# Fitting an antibody Fv to an IS110 family transposase

The surface this Fv covers on its target, an IS110 family transposase from Hyphomicrobiales, is a largely hydrophobic helix and its neighbouring loops, with charged residues around the edges. Every structure and binding outcome here comes from computation rather than measurement.

Target sequence: MTTGDRPELKPVNVGAAAIDIGSKMHMAAVNPACTDIPVRTFGTFTEDLHHLTDWFKACGVTSVAMESTGVYWIPVYEILEQRGFEVILVNARYAKNVPGRKSDVSDAAWLRQLHSYGLLRGSF

Starting Fv: VH: QVQLQQSGPELVRPGVSVKISCKGSGYTYSRSIIHWVKQSHAKSLEWIGVFITLIDKINYNQKFKGRATMTVDKSSSTAYMELARLTSEDSAIYYCARVVLDIGSSKISEYWGQGTSVTVSS VL: DIVLTQSPASLAVSLGQRATISCRASESLERSDIEYLNWFQQKPGQPPKLLISAGDDRQSGVPARFIGSGSGTDFSLNIHPVEEDDTAMYFCQQEYSDPFTFGGGTKLEIK

Here is the predicted structure of the unmutated complex.
């Protein structure tokens, strides 16, 4: 065992997920320990959002971070809230400027990682 | 066809406040985003702020923070914007704009009021 | 604040020809493949009307001859063919970050 004493591996929110909001599709990320495909895309229509939330339930998600730019996040927020998830709305500019991001990590996976370590504050 | 009805023109003295109303139609007003925009006679447009009715959250343009107060009466589908301590620089047309998102189609509709002229005389 | 620079300030175009209006942002308006740039039309005595959202997404009821394009910091609105009814002011607007800001406007006239 070579990793038992790593302080950087102490997430406070193992049920953290994130959504990178798009106009035609959304990219969602869950804890990589839950699945071998931890980043997926979903459509923007109501049935697609139900598929997204079903996947979150299957992966043990409890709290979702997402960006609140424009209006495209609103239908996602409503469905997540109706399905019982905690939603943390963040400003995309703040999340992008947090140091330590690896260059090959998607925006959704990065936002989820920040959320899993408790490094986000709601921007609203 | 206008779907938002704003209150009528105002002629006021410097130093007073004006409160503009913006009455919308429909019972989905609680899902709306309400913007307020200033247009001076030089055609420039300035964003004053937004009221996000779903979560009762307001973001003001810092330029207007402390002078502008935005509220919504959901029962009457009416938004209000009050601007305090008026000067001649505040003479402008003020618009409300309502953004409505149809979850079923993922379509965004944006509606603007007819505008409220505010004139601050010296 | 994000500054939007429109050009030209005024444009006269013959009926049936192409009008091109450009909007340059002081920083990129792209996030997650969304371009947070809108185009508005404003006719005399009327409020602004949203024509195009997200850089290229034409609103319902807007004729296909209105085409938005561009990405990052450089955007354009093309109107082809230009019709008499197109005489108006045109504004770009960003909703990438607070405060939301508008371009200075472009007056389009039919000559």
């Amino acid at each position: 065992m070579t990793t038992g004493d790593r302080p950087e591996l102490k997430p406070v929110n193992v049920g953290a997920a994130a959504i990178d909001i798009g106009s035609k599709m959304h990219m969602a990320a869950v804890n990589p320990a839950c699945t071998d495909i931890p980043v997926r895309t979903f459509g923007t229509f109501t049935e697609d959002l139900h598929h997204l939330t079903d996947w979150f339930k299957a992966c043990g998600v409890t709290s979702v971070a997402m960006e609140s730019t424009g209006v495209y996040w609103i239908p996602v927020y409503e469905i997540l809230e109706q399905r019982g998830f905690e939603v943390i709305l963040v400003n995309a500019r703040y999340a992008k400027n947090v140091p330590g991001r690896k260059s090959d990590v998607s925006d959704a996976a990065w936002l989820r990682q920040l959320h899993s370590y408790g490094l986000l504050r709601g921007s609203f | 066809q206008v779907q938002l009805q704003q209150s009528g023109p105002e002629l006021v003295r410097p130093g007073v406040s004006v409160k503009i109303s913006c009455k919308g139609s429909g019972y989905t007003y609680s899902r709306s985003i309400i913007h307020w925009v200033k247009q001076s006679h030089a055609k420039s447009l300035e964003w004053i702020g937004v009221f996000i009715t779903l979560i009762d959250k307001i973001n003001y343009n810092q330029k207007f923070k402390g002078r502008a107060t935005m509220t919504v009466d959901k029962s009457s589908s009416t938004a209000y914007m009050e601007l305090a301590r008026l000067t001649s620089e505040d003479s402008a047309i003020y618009y409300c704009a309502r953004v409505v998102l149809d979850i079923g189609s993922s379509k965004i509709s944006e509606y603007w009021g007819q505008g409220t002229s505010v004139t601050v005389s010296s | 604040d994000i500054v939007l620079t429109q050009s030209p300030a005024s444009l006269a175009v013959s009926l049936g020809q192409r009008a091109t209006i450009s909007c340059r942002a002081s920083e990129s308006l792209e996030r997650s493949d969304i371009e947070y740039l809108n185009w508005f039309q404003q006719k005399p005595g009327q409020p602004p009307k949203l024509l195009i959202s997200a850089g290229d997404d034409r609103q319902s009821g807007v004729p296909a001859r209105f085409i938005g394009s561009g990405s990052g910091t450089d955007f354009s609105l093309n109107i082809h063919p230009v019709e008499e009814d197109d005489t108006a002011m045109y504004f770009c607007q960003q909703e990438y970050s607070d405060p939301f800001t508008f371009g200075g406007g472009t007056k389009l006239e039919i000559k």

Binder residues are marked VH or VL, and unmarked residues are the target's. Numbering is sequential along each chain and follows no antibody scheme. Each design is built on and compared with the current lead, initially the starting Fv.

## 1. VH Arg31Tyr

The VH Arg31Tyr form of the binder is predicted to grip the target less tightly. In CDR-H1, the arginine lies against Glu78 and forms a salt bridge with it. Tyrosine cannot supply that charge, which may explain the loss, though the variant has no reliable modelled pose. The edit is dropped.

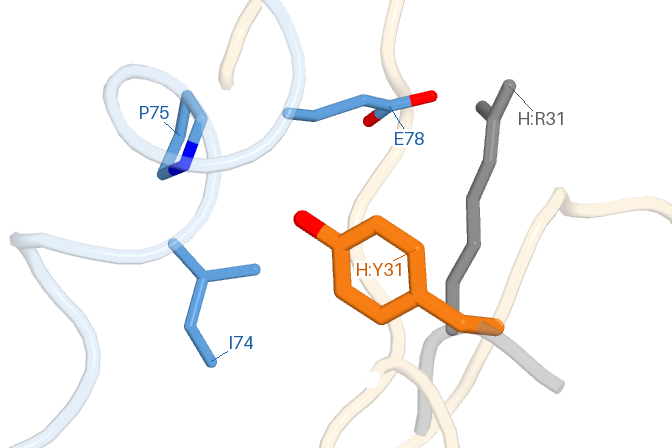
VH Arg31Tyr, with the old side chain in gray, the new one in orange, and target Ile74, Pro75 and Glu78 in blue. Throughout, dashed lines are the polar contacts of just the one model drawn; a bond that most other predictions lack is treated as absent in the text.

## 2. VH Ile55Trp and VH Ile108Tyr

Following VH Ile55Trp and VH Ile108Tyr, the complex shows impaired predicted binding. VH Ile55 rests on Tyr77, and VH Ile108 on Val71 and Tyr72. Aromatic rings may be too bulky here, but their placement is uncertain and neither edit can be blamed alone. Both isoleucines stay.

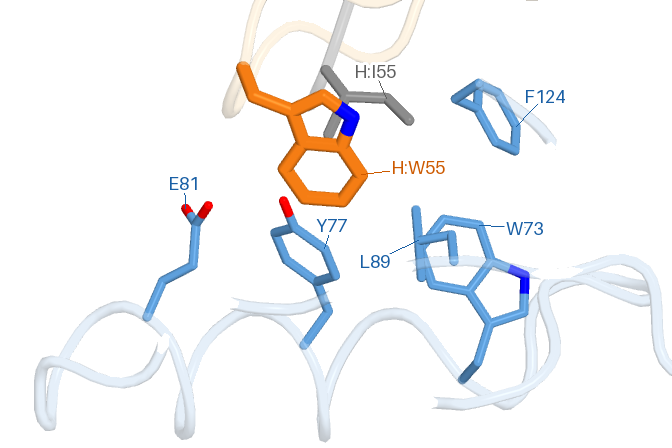
VH Ile55Trp with target Trp73, Tyr77 and Phe124.

## 3. VL Arg31Pro and VL Ile34Phe

My guess from the predictions is that VL Arg31Pro with VL Ile34Phe weakens binding. VL Arg31 pairs with Glu67, hydrogen-bonds to Thr69 and touches Ala92, while VL Ile34 covers Gly22, Ser23 and Tyr72. Proline removes the charge and could distort CDR-L1, and phenylalanine needs more room. Without a trustworthy pose, these remain possibilities. Neither edit is kept.

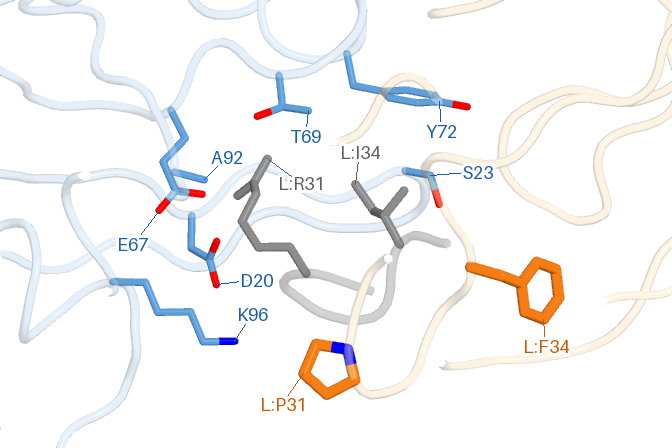
VL Arg31Pro and VL Ile34Phe, laid onto the earlier design's pose, with target Ser23, Glu67, Thr69 and Tyr72.

## 4. VH Ser30Arg and VL Arg31Lys

The form carrying VH Ser30Arg and VL Arg31Lys is predicted to hold the target more tightly. VH Ser30 has no stable contact, whereas arginine reaches Glu81 for a salt bridge. VL Lys31 gives up Thr69 and Ala92 but keeps the Glu67 bridge and adds bridges to Asp20 and Asp107. Nearby, VH Arg31 and VH Leu54 gain packing on the helix, while VH Ile108 leaves Val71.

Both edits match positive charge to acidic surface, so either could account for the gain. This becomes the current lead.

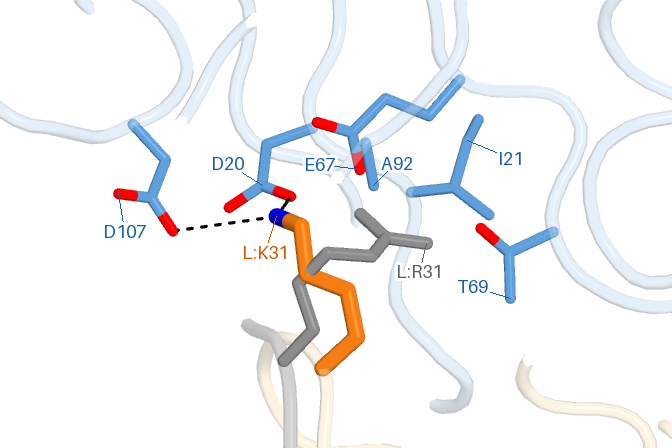
VL Arg31Lys with target Asp20, Glu67 and Asp107.

## 5. VH Ile52Gln and VL Ser32Val

After VH Ile52Gln and VL Ser32Val, modelled binding is impaired. Glutamine trades the isoleucine's packing against Trp73 and Phe124 for a hydrogen bond to the Ser68 backbone. Valine touches Asp20, Ile21, Gly22 and Met25 but loses the serine's hydrogen bond to Asp20. The bridge from VH Arg30 to Glu81 also disappears.

Each swap looks mismatched, putting a polar group by aromatic rings or a nonpolar one by a carboxylate. Both are discarded.

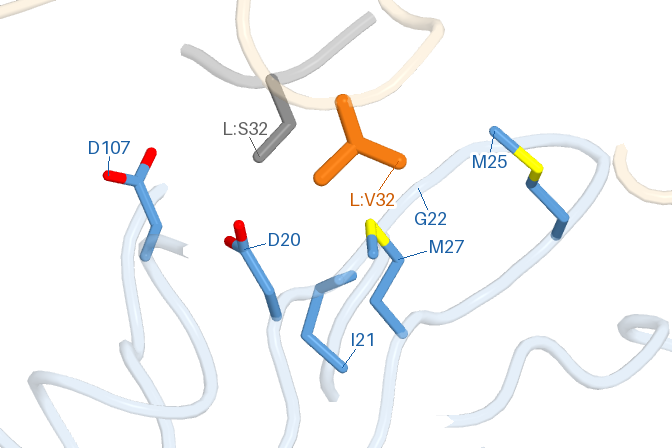
VL Ser32Val with target Asp20, Ile21, Gly22 and Met25.

## 6. VH Leu101Ile

Going by the computed result, I expect VH Leu101Ile to strengthen binding. In the current lead, this CDR-H3 leucine contacts Val71, Tyr72 and Pro75, and isoleucine exchanges Tyr72 for Ile74. Branching closer to the backbone may suit this hydrophobic patch better. Elsewhere, VL Asp33 gains contact with Ser23 and VH Ile33 loses its packing on Ile74. The edit is carried forward.

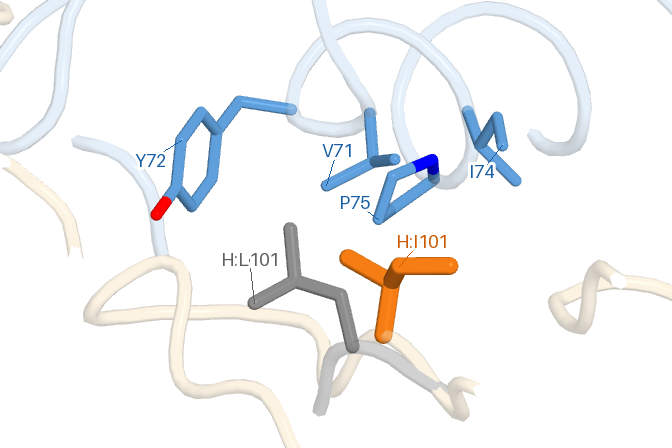
VH Leu101Ile with target Val71, Tyr72, Ile74 and Pro75.

## 7. VL Tyr36His

The VL Tyr36His form is expected to grip less tightly. Tyrosine spans Thr69, Gly70 and Tyr72, while histidine reaches only Thr69. The smaller, more polar ring probably covers too little of this loop, so tyrosine stays.

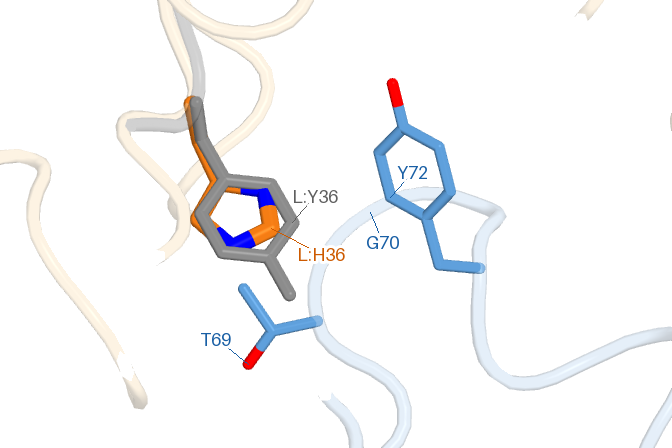
VL Tyr36His with target Thr69, Gly70 and Tyr72.

## 8. VH Ile55Val and VL Tyr36Val

Following VH Ile55Val and VL Tyr36Val, predicted binding is severely impaired. VH Ile55 sits against Tyr77 and Phe124, and VL Tyr36 against Thr69, Gly70 and Tyr72. Shortening both plausibly strips packing from separate patches, but the variant cannot be placed reliably enough to check. The current lead stands.

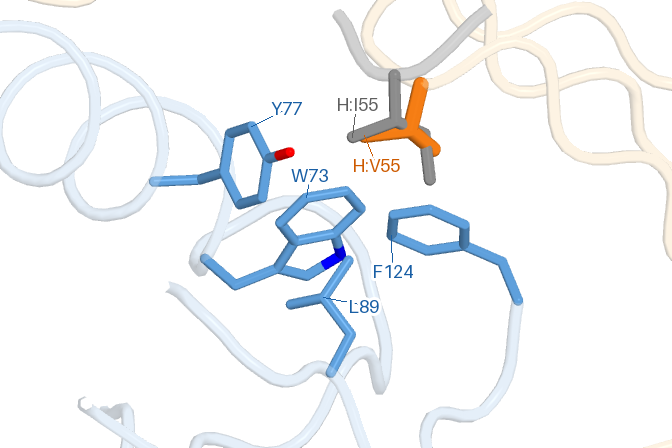
VH Ile55Val with target Trp73, Tyr77 and Phe124.

## 9. VH Asn59Ser and VH Ser106Leu

My reading of the prediction is that VH Asn59Ser with VH Ser106Leu strengthens binding. VH position 59 only grazes Phe124 with either side chain. VH Ser106 hardly reaches Ser23 and Tyr72, whereas leucine settles against both. Added nonpolar contact with the tyrosine ring is a plausible explanation, although neither edit is tested alone. Both join the current lead.

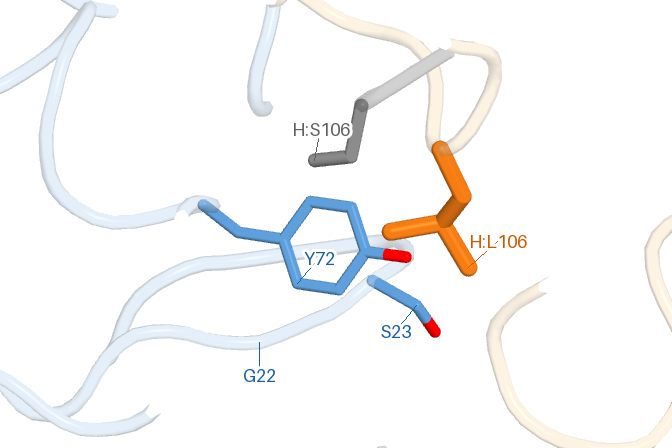
VH Ser106Leu with target Gly22, Ser23 and Tyr72.

## 10. VH Arg31Trp

The VH Arg31Trp form is predicted to grip far less tightly. Arginine now lies along Ile74, Pro75 and Glu78, pairing with the glutamate's charge. Tryptophan keeps only the packing on Glu78. VH Leu54 also loses Ile74, and VH Ile103 loses Thr46 and Leu49, although VH Leu106 gains Pro75.

Together with design 1, this suggests that an aromatic ring cannot replace a flexible chain with a positive tip here. Arginine stays.

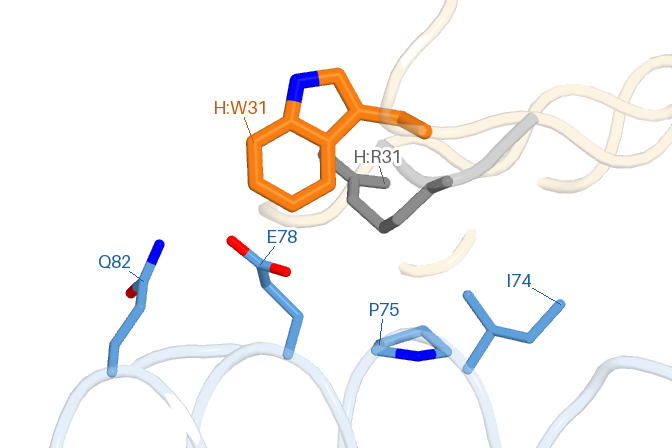
VH Arg31Trp with target Ile74, Pro75 and Glu78.

## 11. VH Ile33Thr

Following VH Ile33Thr, computed binding is about unchanged. Both side chains merely brush Val71 and Ile74, so there seems to be little packing to lose. VL Ser32 loses its hydrogen bonds to Asp20 and the Ile21 backbone, and the contacts do not explain why that costs so little. The edit is not adopted.

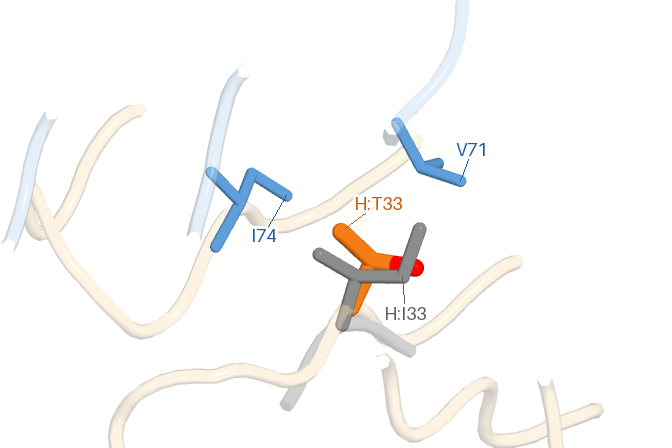
VH Ile33Thr with target Val71 and Ile74.

## 12. VH Asp102Val and VL Ser97Asp

My guess from the modelling is that VH Asp102Val with VL Ser97Asp strengthens binding. VH Asp102 skims Pro75, and valine makes no lasting contact. In CDR-L3, the serine's hydrogen bond to Arg93 gives way to an aspartate salt bridge, plus a hydrogen bond to Asn91. VL Lys31 gains packing on Thr69 but loses its bridge to Asp107.

The new charge pair is an appealing explanation, but an indirect effect of the valine cannot be excluded. Both edits are kept.

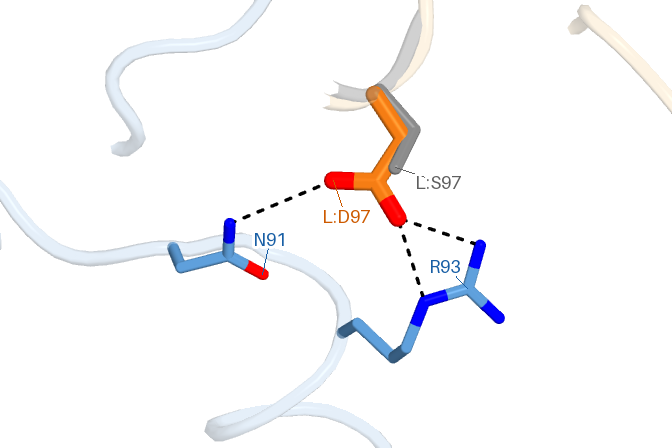
VL Ser97Asp with target Asn91 and Arg93.

## 13. VH Leu106Tyr

The VH Leu106Tyr form has a looser predicted grip. Tyrosine still lies against Ser23 and Tyr72, but the hydrogen bond from this position's backbone to Tyr72 is gone. The larger ring may shift CDR-H3, and a new hydrogen bond from VL Asp33 to the Lys24 backbone apparently does not compensate. Leucine is retained.

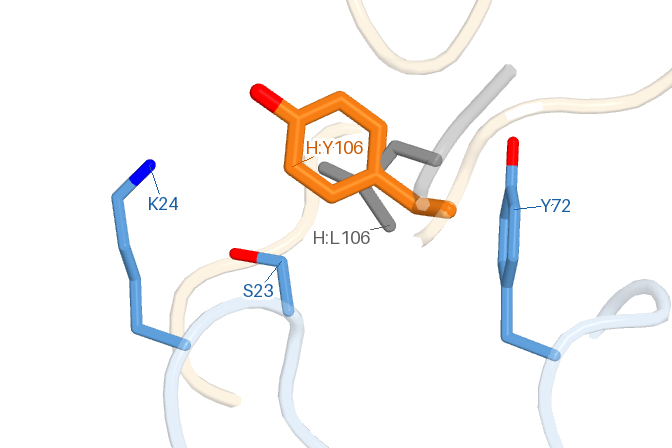
VH Leu106Tyr with target Ser23, Lys24 and Tyr72.

## 14. VH Ile33Phe

After VH Ile33Phe, the complex shows greatly impaired predicted binding. Where isoleucine only brushes Val71 and Ile74, phenylalanine presses against both and against Trp73. However, VH Arg31 loses Pro75, and VH Ile103 loses Thr46 and Leu49. Since the smaller threonine is tolerated, the ring probably acts as a wedge, gaining local contact at the expense of the wider fit. The edit is dropped.

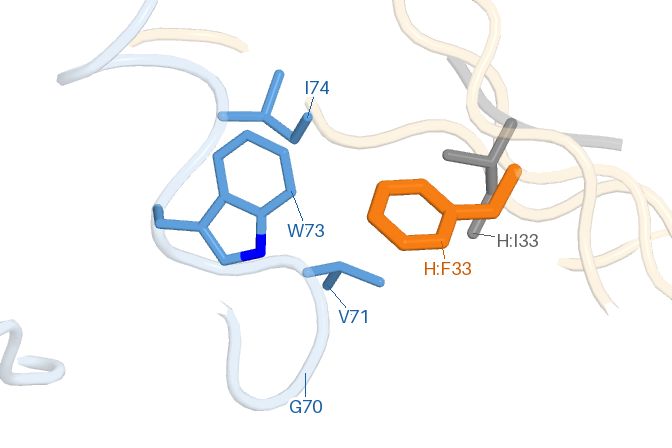
VH Ile33Phe with target Val71, Trp73 and Ile74.

## 15. VL Glu35Gln

I expect from the prediction that VL Glu35Gln leaves binding essentially unchanged. Neither side chain makes a persistent target contact, so removing the charge probably matters little. The current lead is kept.

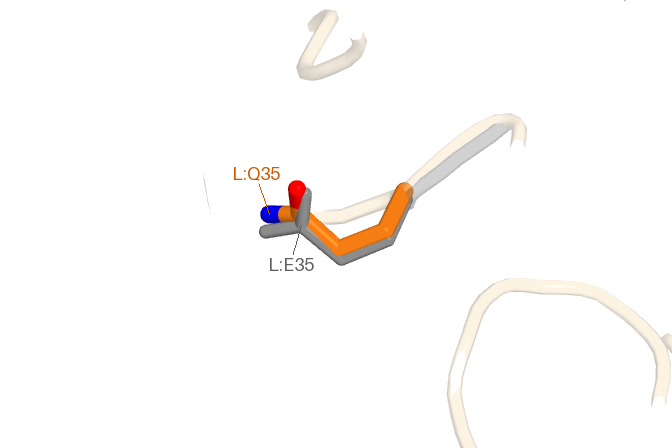
VL Glu35Gln, with no target residue close enough to draw.

## What this target wants from a binder

The best overall is design 12, predicted to bind far better than the starting Fv, with a confidently modelled interface. It carries VH Ser30Arg, VH Asn59Ser, VH Leu101Ile, VH Asp102Val, VH Ser106Leu, VL Arg31Lys and VL Ser97Asp.

Final Fv: VH: QVQLQQSGPELVRPGVSVKISCKGSGYTYRRSIIHWVKQSHAKSLEWIGVFITLIDKISYNQKFKGRATMTVDKSSSTAYMELARLTSEDSAIYYCARVVIVIGSLKISEYWGQGTSVTVSS VL: DIVLTQSPASLAVSLGQRATISCRASESLEKSDIEYLNWFQQKPGQPPKLLISAGDDRQSGVPARFIGSGSGTDFSLNIHPVEEDDTAMYFCQQEYDDPFTFGGGTKLEIK

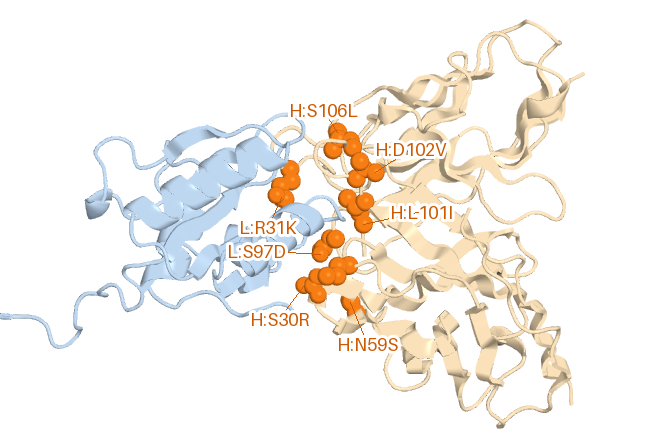
The whole final complex, with the target in pale blue, the binder in pale orange and side chains that differ from the start as orange spheres.

The predictions favor closely fitted aliphatic side chains over the hydrophobic centre. VH Ile52, VH Leu54 and VH Ile55 cover Trp73, Ile74, Tyr77 and Phe124, while VH Ile101, VH Ile103 and VH Leu106 cover Leu49, Val71, Tyr72 and Pro75. VL Tyr36 supplies a broad ring for the loop around Gly70.

Around the edges, they favor complementary charge: VH Arg30 and VH Arg31 at the Glu78 and Glu81 patch, VL Lys31 at Asp20 and Glu67, and VL Glu27 and VL Asp97 at Arg93. Small polar side chains at VL Ser32 and VL Asp33 hydrogen-bond to Asp20 and Ser23.

They argue against aromatic rings at VH positions 31, 33 and 106, and against shrinking VL Tyr36. Paired edits also suggest caution about resizing VH Ile55, making VH Ile52 polar, or making VL positions 31 and 32 nonpolar. Extra bulk appears useful only where it leaves the surrounding contacts in place.